The target is a toxin-antitoxin system antitoxin component from Bacteroidales.

Target sequence: MANEEILTYLQDVLDAINDVQSCFTDFPDSFDLFERDMMRKCVVERKTEIMGEAINRIRKVEPTLEIPNARAIIDTRNRIIHSYDNVQPAFLWSLVRRHIPQLKKDITRIITDYEELYNREQRITPGN

Starting nanobody, numbered sequentially along the chain: QVQLVESVGGLVQPGDSLRLSCAASGPTSDIYVMAWFRQVPGKEREFVSHINDKGRTNYADSVEGRFTISRDSAKRTVYLQMNTLAPEDTAAYYCAALGYSEYRLIIRANFGSWGQGTLVTVSS

Structure prediction before any mutation:
């Protein structure tokens, strides 16, 4: 079903968000430390690419669905796949500190709304 | 229920502009989102743009930057300004509405009210 496909892609986005955030649980609010941290930069780049790919798949199946804070993620994914230049560390830092938290709220709400829609459809056929 | 009537479309040249309107009547206080979709014969109806009751807009990638959706709540009318038209924009254009109280998800399947469609032809 299209709803199950979209829920799968939404979960892929949420999983990638959680992976990034787990890397920063005890990390100081310091761009200077982040800029020197090659491993965390690579995680952010890779997980942002995964987020952007999943969002693009959602948009192909249901272009009508709005994900308000997806622009920065989609733009970053496109730079990663089309550019010979590295994404600037300051931009990756803004993803971690601003854009990814905003996207998480959107994705969580959309998943909840899809789950509510599914539950309403089940209640049309009386059960237990 | 809510009734939707599109303006007359037209035949235009590549590079031209055209403005469509859609007037809503009936229980219009329930309208949460108004949208434009389009359909080329032999293909599925595709999303063009929508606007919610607070003016937040969304566009399909193929039209973003060229098309502008707007809403006049006093007249219960939605508009689609189509600039820089190309032959690929040739389609039947449909107005649609999503009810405020029924669903929170803005997805194609939840649009319950549809206009009859209006043809826009961009000749090559």
């Amino acid at each position: 079903m299209a709803n199950e496909e979209i829920l799968t892609y939404l979960q892929d986005v949420l999983d990638a968000i959680n992976d990034v955030q787990s890397c920063f649980t005890d990390f100081p609010d310091s761009f200077d430390l982040f800029e020197r941290d090659m491993m965390r930069k690579c995680v952010v780049e890779r997980k942002t690419e995964i987020m952007g790919e999943a969002i693009n798949r959602i948009r192909k199946v249901e272009p009508t669905l709005e994900i308000p804070n997806a622009r920065a993620i989609i733009d970053t994914r496109n730079r990663i796949i089309h550019s010979y230049d590295n994404v600037q560390p300051a931009f990756l830092w803004s993803l971690v500190r601003r854009h990814i938290p905003q996207l998480k709220k959107d994705i969580t709400r959309i998943i909840t709304d899809y789950e509510e829609l599914y539950n309403r459809e089940q209640r049309i056929t009386p059960g237990n | 229920q809510v009734q939707l009537v599109e303006s007359v479309g037209g035949l235009v040249q590549p590079g031209d502009s055209l403005r469509l309107s859609c007037a809503a009547s009936g229980p219009t206080s329930d309208i949460y989102v108004m949208a434009w979709f389009r359909q080329v014969p032999g293909k599925e109806r595709e999303f063009v743009s929508h606007i919610n009751d607070k003016g937040r807009t969304n566009y399909a990638d193929s039209v973003e930057g060229r098309f502008t959706i707007s809403r006049d709540s006093a007249k219960r009318t939605v508009y689609l300004q189509m600039n820089t038209l190309a032959p690929e924009d040739t389609a039947a254009y449909y107005c649609a509405a999503l009810g405020y109280s029924e669903y929170r998800l803005i997805i194609r399947a939840n649009f319950g009210s549809w206009g009859q469609g209006t043809l826009v032809t961009v000749s090559s």

All structures and changes in binding described here are predictions, not measurements.

What does Arg56Thr/Arg104Tyr/Arg108Tyr do to the starting nanobody?

Prediction: It is expected to reduce affinity sharply. Originally, binder Arg56 rests against target Glu66, Arg104 forms a salt bridge with target Asp113, and the Arg108 backbone hydrogen-bonds to target Glu62. The variant has no reliable pose, perhaps because it sheds three positive charges facing an acidic surface. The starting design remains the current lead.

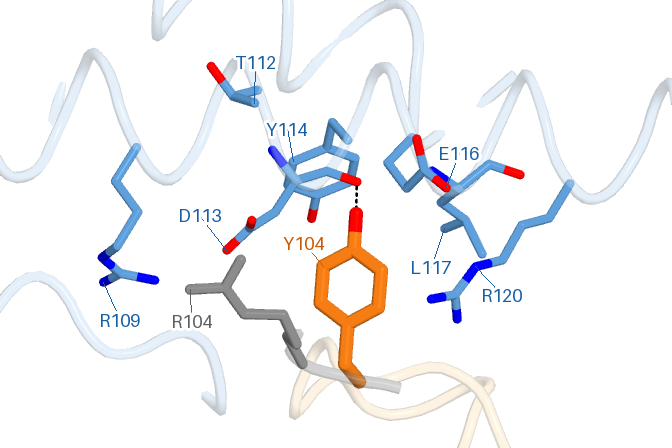
Arg104Tyr, with the old side chain gray and the new one orange, near target Arg109, Asp113 and Glu116 in blue. Here and below, any dashes link polar atoms that lie close in one sampled model; a bond that most other predictions lack is treated as absent in the text.

How does Thr57Ile/Glu102Met/Tyr103Trp/Leu105Phe fare?

Prediction: This step is predicted to be very damaging. Binder Thr57 and Glu102 make little contact, but Tyr103 lies against target Leu117 and Arg120, and Leu105 against target Asp113 and Tyr114. Larger rings may crowd that helix, though the variant cannot be placed with confidence.

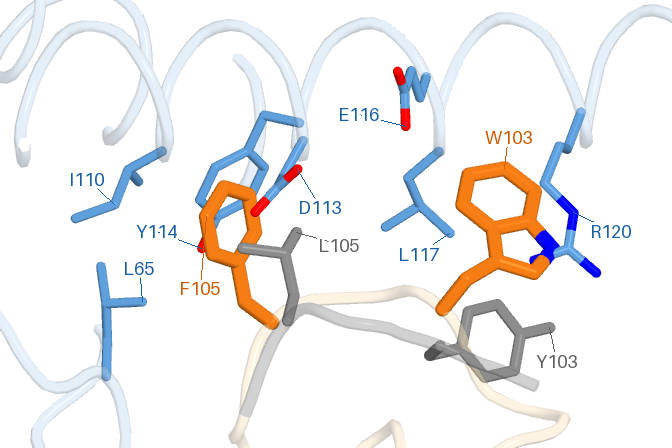
Leu105Phe/Tyr103Trp laid onto the earlier pose, near target Asp113, Tyr114, Leu117 and Arg120.

What follows from Met34Val/Lys54Asp/Asn58Tyr?

Prediction: These mutations are expected to enhance affinity, and all three enter the current lead. In CDR2, Asn58 hydrogen-bonds to the backbone of target Thr64, whereas tyrosine lies across target Thr64, Leu65 and Glu66. Its broad ring may suit this loop, but the other two mutations could contribute without touching the target. Nearby contacts shift too, with the binder's Ile106 backbone gaining a hydrogen bond to target Thr64 and its Arg56 leaving target Glu66.

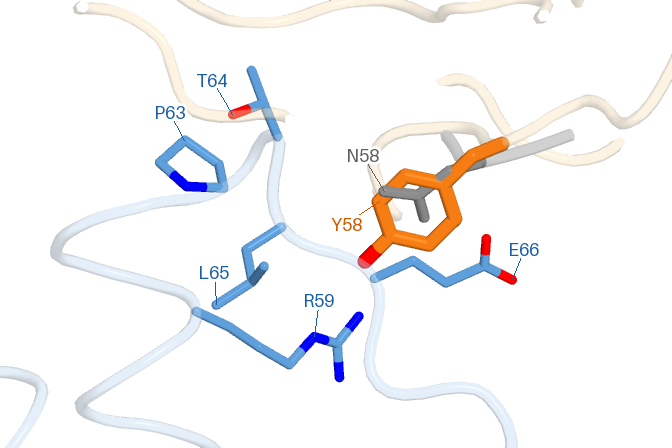
Asn58Tyr beside target Thr64, Leu65 and Glu66.

What happens with Asp53Trp/Ile106Val/Ile107Leu/Ala109Gly?

Prediction: A large reduction in affinity is expected, so the step is dropped. In the current lead, the Ile106 backbone bonds to target Thr64 and Ile107 sits against target Glu62, while Asp53 and Ala109 make no lasting contact. No dependable pose emerges. Even conservative swaps might unsettle CDR3, but no single mutation can be blamed.

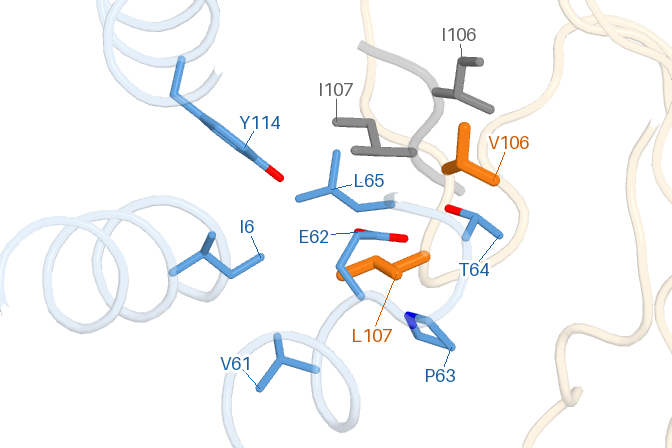
Ile107Leu/Ile106Val laid onto the earlier pose, near target Glu62, Thr64 and Leu65.

How about Leu105Val/Ile106Pro/Ile107Pro?

Prediction: The combination is predicted to be severely damaging. Binder Leu105 meets target Asp113, Tyr114 and Leu117, and the two isoleucines follow the target loop. Proline restricts the backbone and lacks an amide hydrogen to donate, which may explain why no convincing complex forms.

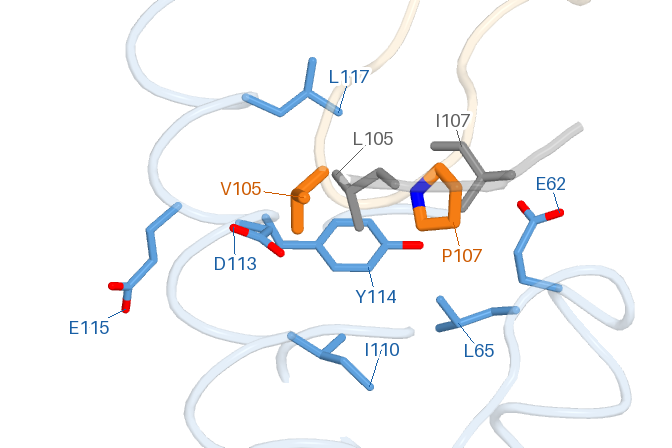
Leu105Val/Ile107Pro laid onto the earlier pose, near target Glu62, Asp113 and Tyr114.

What is the effect of Val33Ala/Tyr103His?

Prediction: The pair is predicted to be advantageous and joins the current lead. Neither position touches the target steadily, just before or after this step. Binder Arg56 regains its contact with target Glu66, but the contacts offer no clear explanation for the gain.

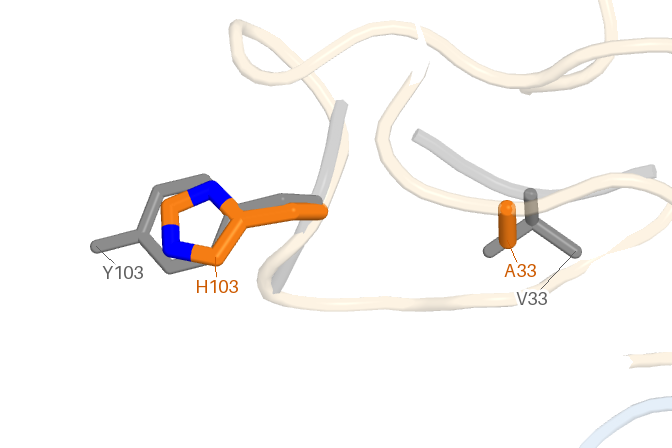
Val33Ala/Tyr103His, with no target residue close enough to draw.

How does the current lead respond to Ile106Thr/Arg108Ala?

Prediction: Affinity is expected to be greatly reduced. Both original residues hydrogen-bond through their backbones, Ile106 to target Thr64 and Arg108 to target Glu62 and Thr64. The replacements keep those backbone atoms yet yield no trustworthy pose, suggesting that the side chains help hold CDR3 in shape.

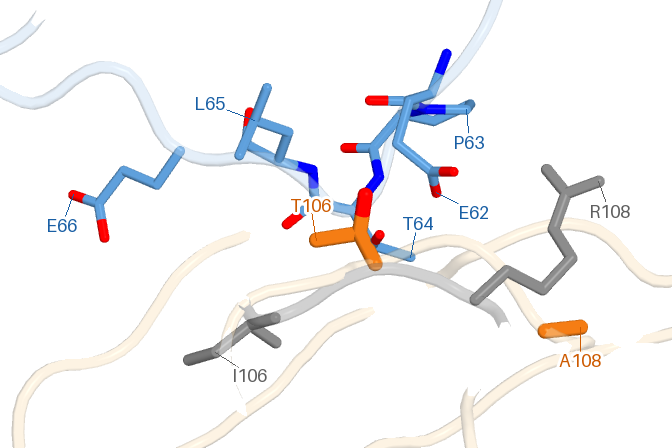
Ile106Thr/Arg108Ala laid onto the earlier pose, near target Glu62 and Thr64.

What comes of His50Tyr/Tyr58Leu/Ser101Gly/Arg104Leu?

Prediction: This set is predicted to be highly damaging, and the nanobody sits differently. Binder position 50 trades its hydrogen bond to the target's Thr64 backbone for one to Glu66. Leu58 meets only target Pro63, and Gly101 loses a faint contact with target Arg120. Leu104 makes a backbone bond to target Glu66 and touches target Pro68, Arg109 and Ile110, but arginine's salt bridges to target Asp113 and Glu116 are gone. The new contacts apparently fail to compensate.

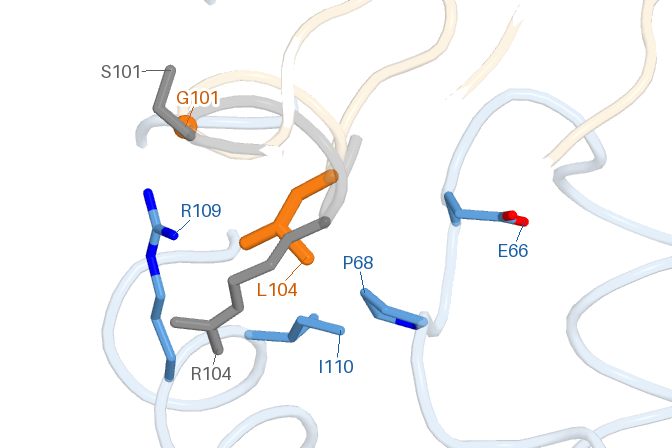
Arg104Leu/Ser101Gly, with the old binder laid onto the new pose, near target Glu66, Pro68, Arg109 and Ile110.

What does His50Tyr/Thr57His/Ser101Gln/Ile107Gly do?

Prediction: It is expected to reduce affinity steeply, and its pose is uncertain. Binder Thr57 and Ser101 only graze the target, whereas His50 bonds to target Thr64 and Ile107 nestles among target Glu62, Leu65 and Tyr114. Glycine removes that hydrophobic side chain entirely, and tyrosine may be too long to replace histidine.

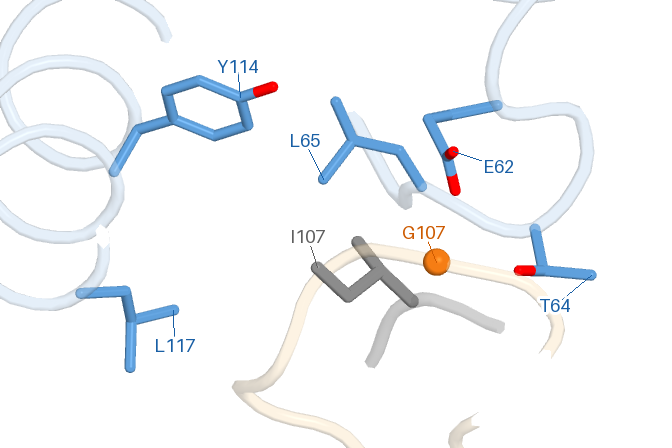
Ile107Gly beside target Glu62, Leu65 and Tyr114.

How does Arg56Asn/Glu102Arg/Gly112Asp compare?

Prediction: The step is predicted to be tolerated, with little change, and is not carried forward. Binder Asn56 loses arginine's salt bridge to target Glu66, Arg102 brings a like charge near target Arg120, and position 112 stays out of contact. That bridge seems dispensable in this combination.

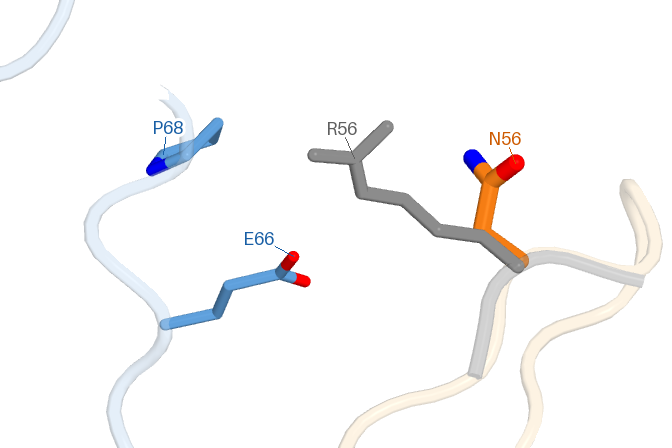
Arg56Asn near target Glu66 and Pro68.

What about Arg56Lys/Leu105Ile?

Prediction: Reduced affinity is expected. Binder Lys56 keeps the charge but not the bridge to target Glu66. Ile105 still meets target Asp113 and Tyr114 but exchanges target Leu117 for Leu65, and binder Arg104 stops packing against target Asp113. Branching nearer the backbone may fit this helix less well.

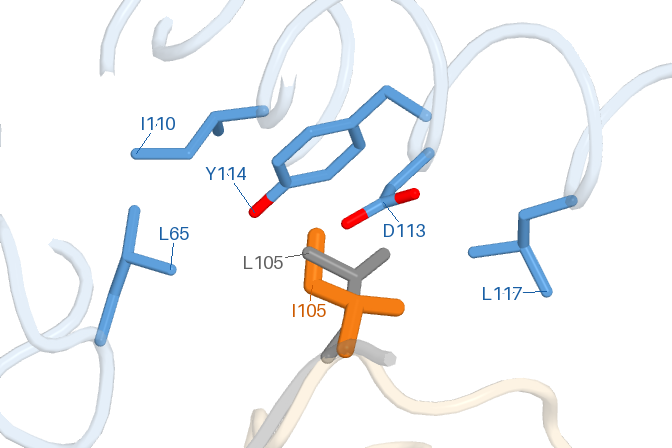
Leu105Ile among target Leu65, Asp113, Tyr114 and Leu117.

What results from Tyr58Arg/Leu105Val?

Prediction: Together they are predicted to be very damaging. The binder loses the ring covering target Thr64 to Glu66 and shortens the side chain reaching target Asp113, Tyr114 and Leu117. Poorer packing at either patch could account for the lack of a credible pose.

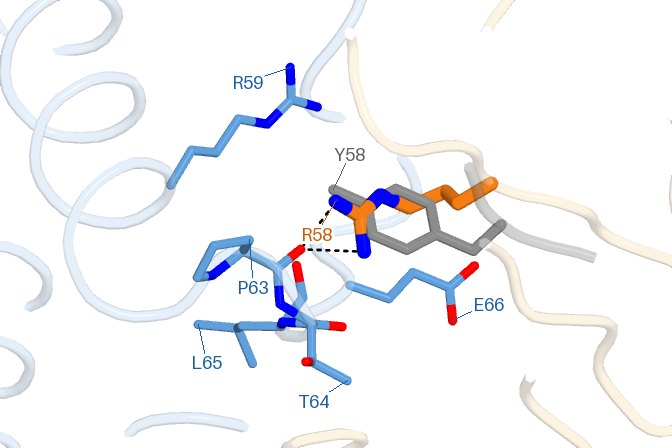
Tyr58Arg beside target Thr64, Leu65 and Glu66.

How does Ser101Gln/Arg104Ser affect binding?

Prediction: It is expected to reduce affinity. Binder position 101 loses only a glancing contact with target Arg120. The likelier cause is Ser104, which merely brushes target Asp113, where the long, charged arginine bridges to both target Asp113 and Glu116.

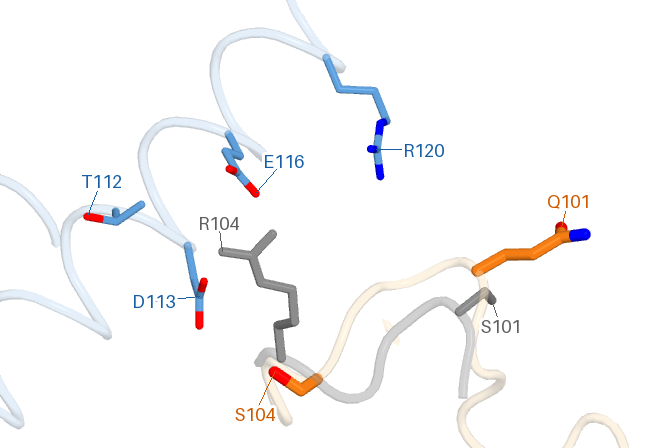
Arg104Ser/Ser101Gln near target Asp113, Glu116 and Arg120.

What happens with Leu105Ile/Ile107Leu/Arg108Gln?

Prediction: This step is predicted to be strongly damaging. Binder Gln108 keeps the backbone bonds to target Glu62 and Thr64, but position 105 loses target Tyr114 and Leu117, and position 107 loses target Leu65. Binder Arg56 and Arg104 also lose contacts. Leucine and isoleucine are the same size, so their shape may matter here, as may the charge removed at 108.

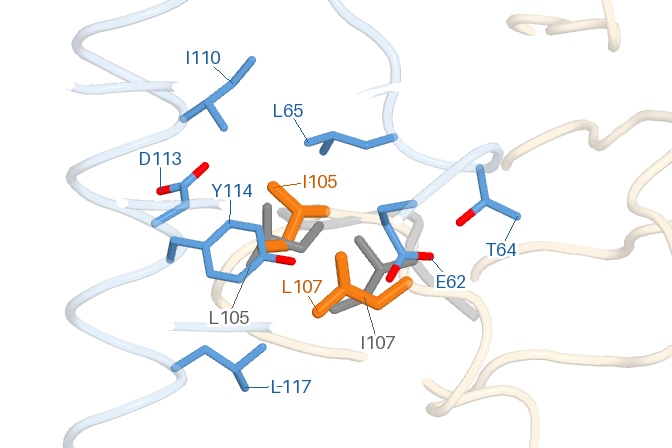
Leu105Ile/Ile107Leu among target Glu62, Leu65, Tyr114 and Leu117.

How does Arg56Asn/Gly99Arg/Glu102Arg/Gly112Asp fare?

Prediction: It is expected to enhance affinity and becomes the current lead. The bridge to target Glu66 disappears, but the binder's Arg102 backbone bonds to target Arg120, and His103 settles against target Asp113 and Leu117 as binder Arg104 withdraws. The other three mutations made little difference together earlier, so Gly99Arg tips the balance in this background. Having no steady target contact, it may act by reshaping CDR3.

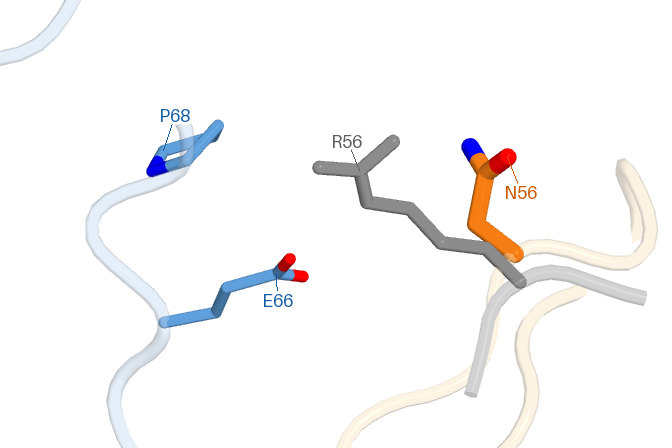
Arg56Asn near target Glu66 and Pro68.

What is the effect of His103Arg/Arg108Asn?

Prediction: Affinity is expected to be much reduced. Binder His103 lies against target Asp113, Leu117 and Arg120, and the Arg108 backbone holds target Glu62. An arginine at 103 might pack poorly or repel target Arg120, but without a reliable pose this is conjecture.

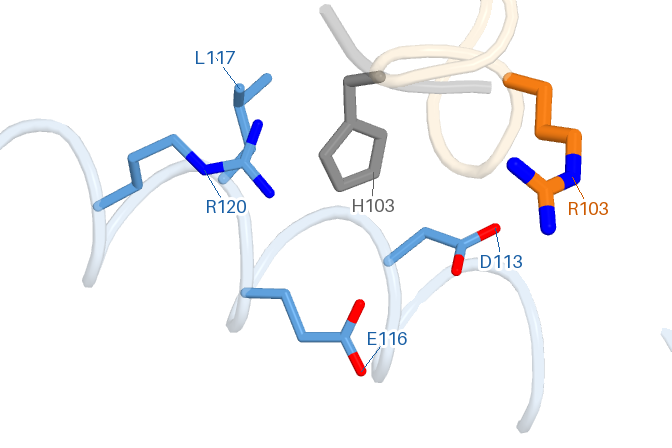
His103Arg laid onto the earlier pose, near target Asp113, Leu117 and Arg120.

What follows from Tyr58Phe/Arg104Ile?

Prediction: The pair is predicted to be damaging. Binder Phe58 keeps tyrosine's contacts with target Leu65 and Glu66 and adds target Thr64, which binder Phe37, Ile106 and Arg108 also engage. Position 104 makes no stable contact with either side chain. The contacts do not explain the loss.

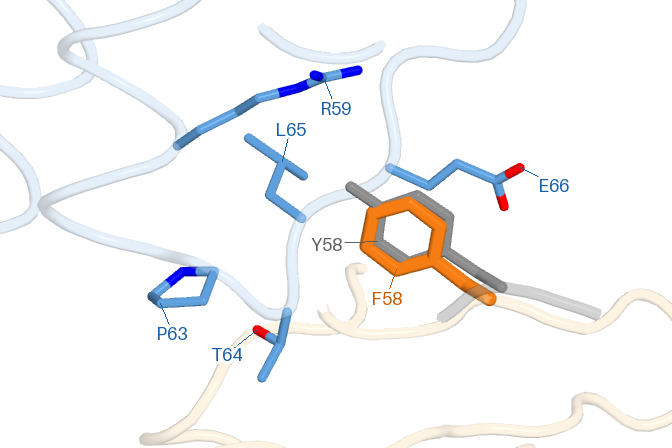
Tyr58Phe beside target Thr64, Leu65 and Glu66.

What does Tyr58Arg/Arg104Lys/Ile106Thr do?

Prediction: It is expected to reduce affinity heavily, leaving no well-defined pose. Binder Tyr58 covers target Leu65 and Glu66, while Arg104 has no steady contact and Ile106 only skims the target loop. Losing the ring is a plausible cause, though a polar threonine could also disturb CDR3.

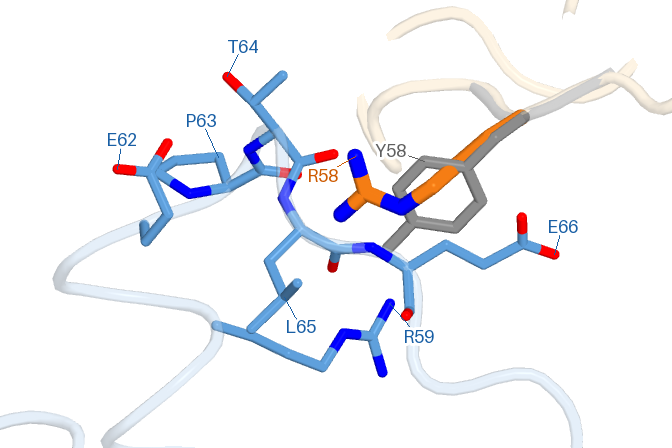
Tyr58Arg laid onto the earlier pose, near target Thr64, Leu65 and Glu66.

Which design comes out ahead overall?

The best design carries Val33Ala/Met34Val/Lys54Asp/Arg56Asn/Asn58Tyr/Gly99Arg/Glu102Arg/Tyr103His/Gly112Asp. Together these mutations are expected to enhance affinity greatly over the start, and the interface is modelled with confidence.

Final sequence: QVQLVESVGGLVQPGDSLRLSCAASGPTSDIYAVAWFRQVPGKEREFVSHINDDGNTYYADSVEGRFTISRDSAKRTVYLQMNTLAPEDTAAYYCAALRYSRHRLIIRANFDSWGQGTLVTVSS

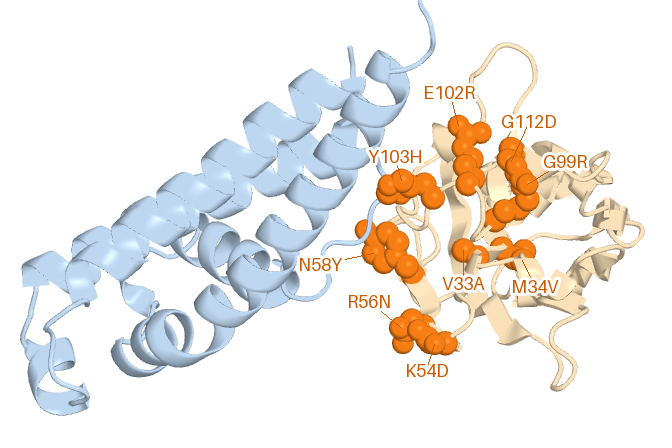
The final complex, with the target pale blue, the binder pale orange and side chains that differ from the start as orange spheres.

What does this target want from a binder?

The predictions favor covering both the target's Glu62 to Glu66 loop and its Asp113 to Arg120 helix. At the loop, they favor aromatic packing from binder Phe47 and Tyr58, a hydrogen bond from His50 to the target's Thr64 backbone, and one from the Arg108 backbone to target Glu62. Acidic binder Asp61 pairs with nearby target Arg59. At the helix, they favor a compact ring at binder position 103, leucine at 105 and a backbone bond from 102, with hydrophobic Ile107 spanning both patches. Binder Arg99 appears to help indirectly, and Arg104 is worth keeping even though its salt bridges do not persist.

The predictions disfavor combinations that put proline or glycine into binder positions 105 to 107, alter the branching there, replace Arg104 or Arg108, or remove the ring at 58. Because these mutations come in groups, their individual costs remain uncertain.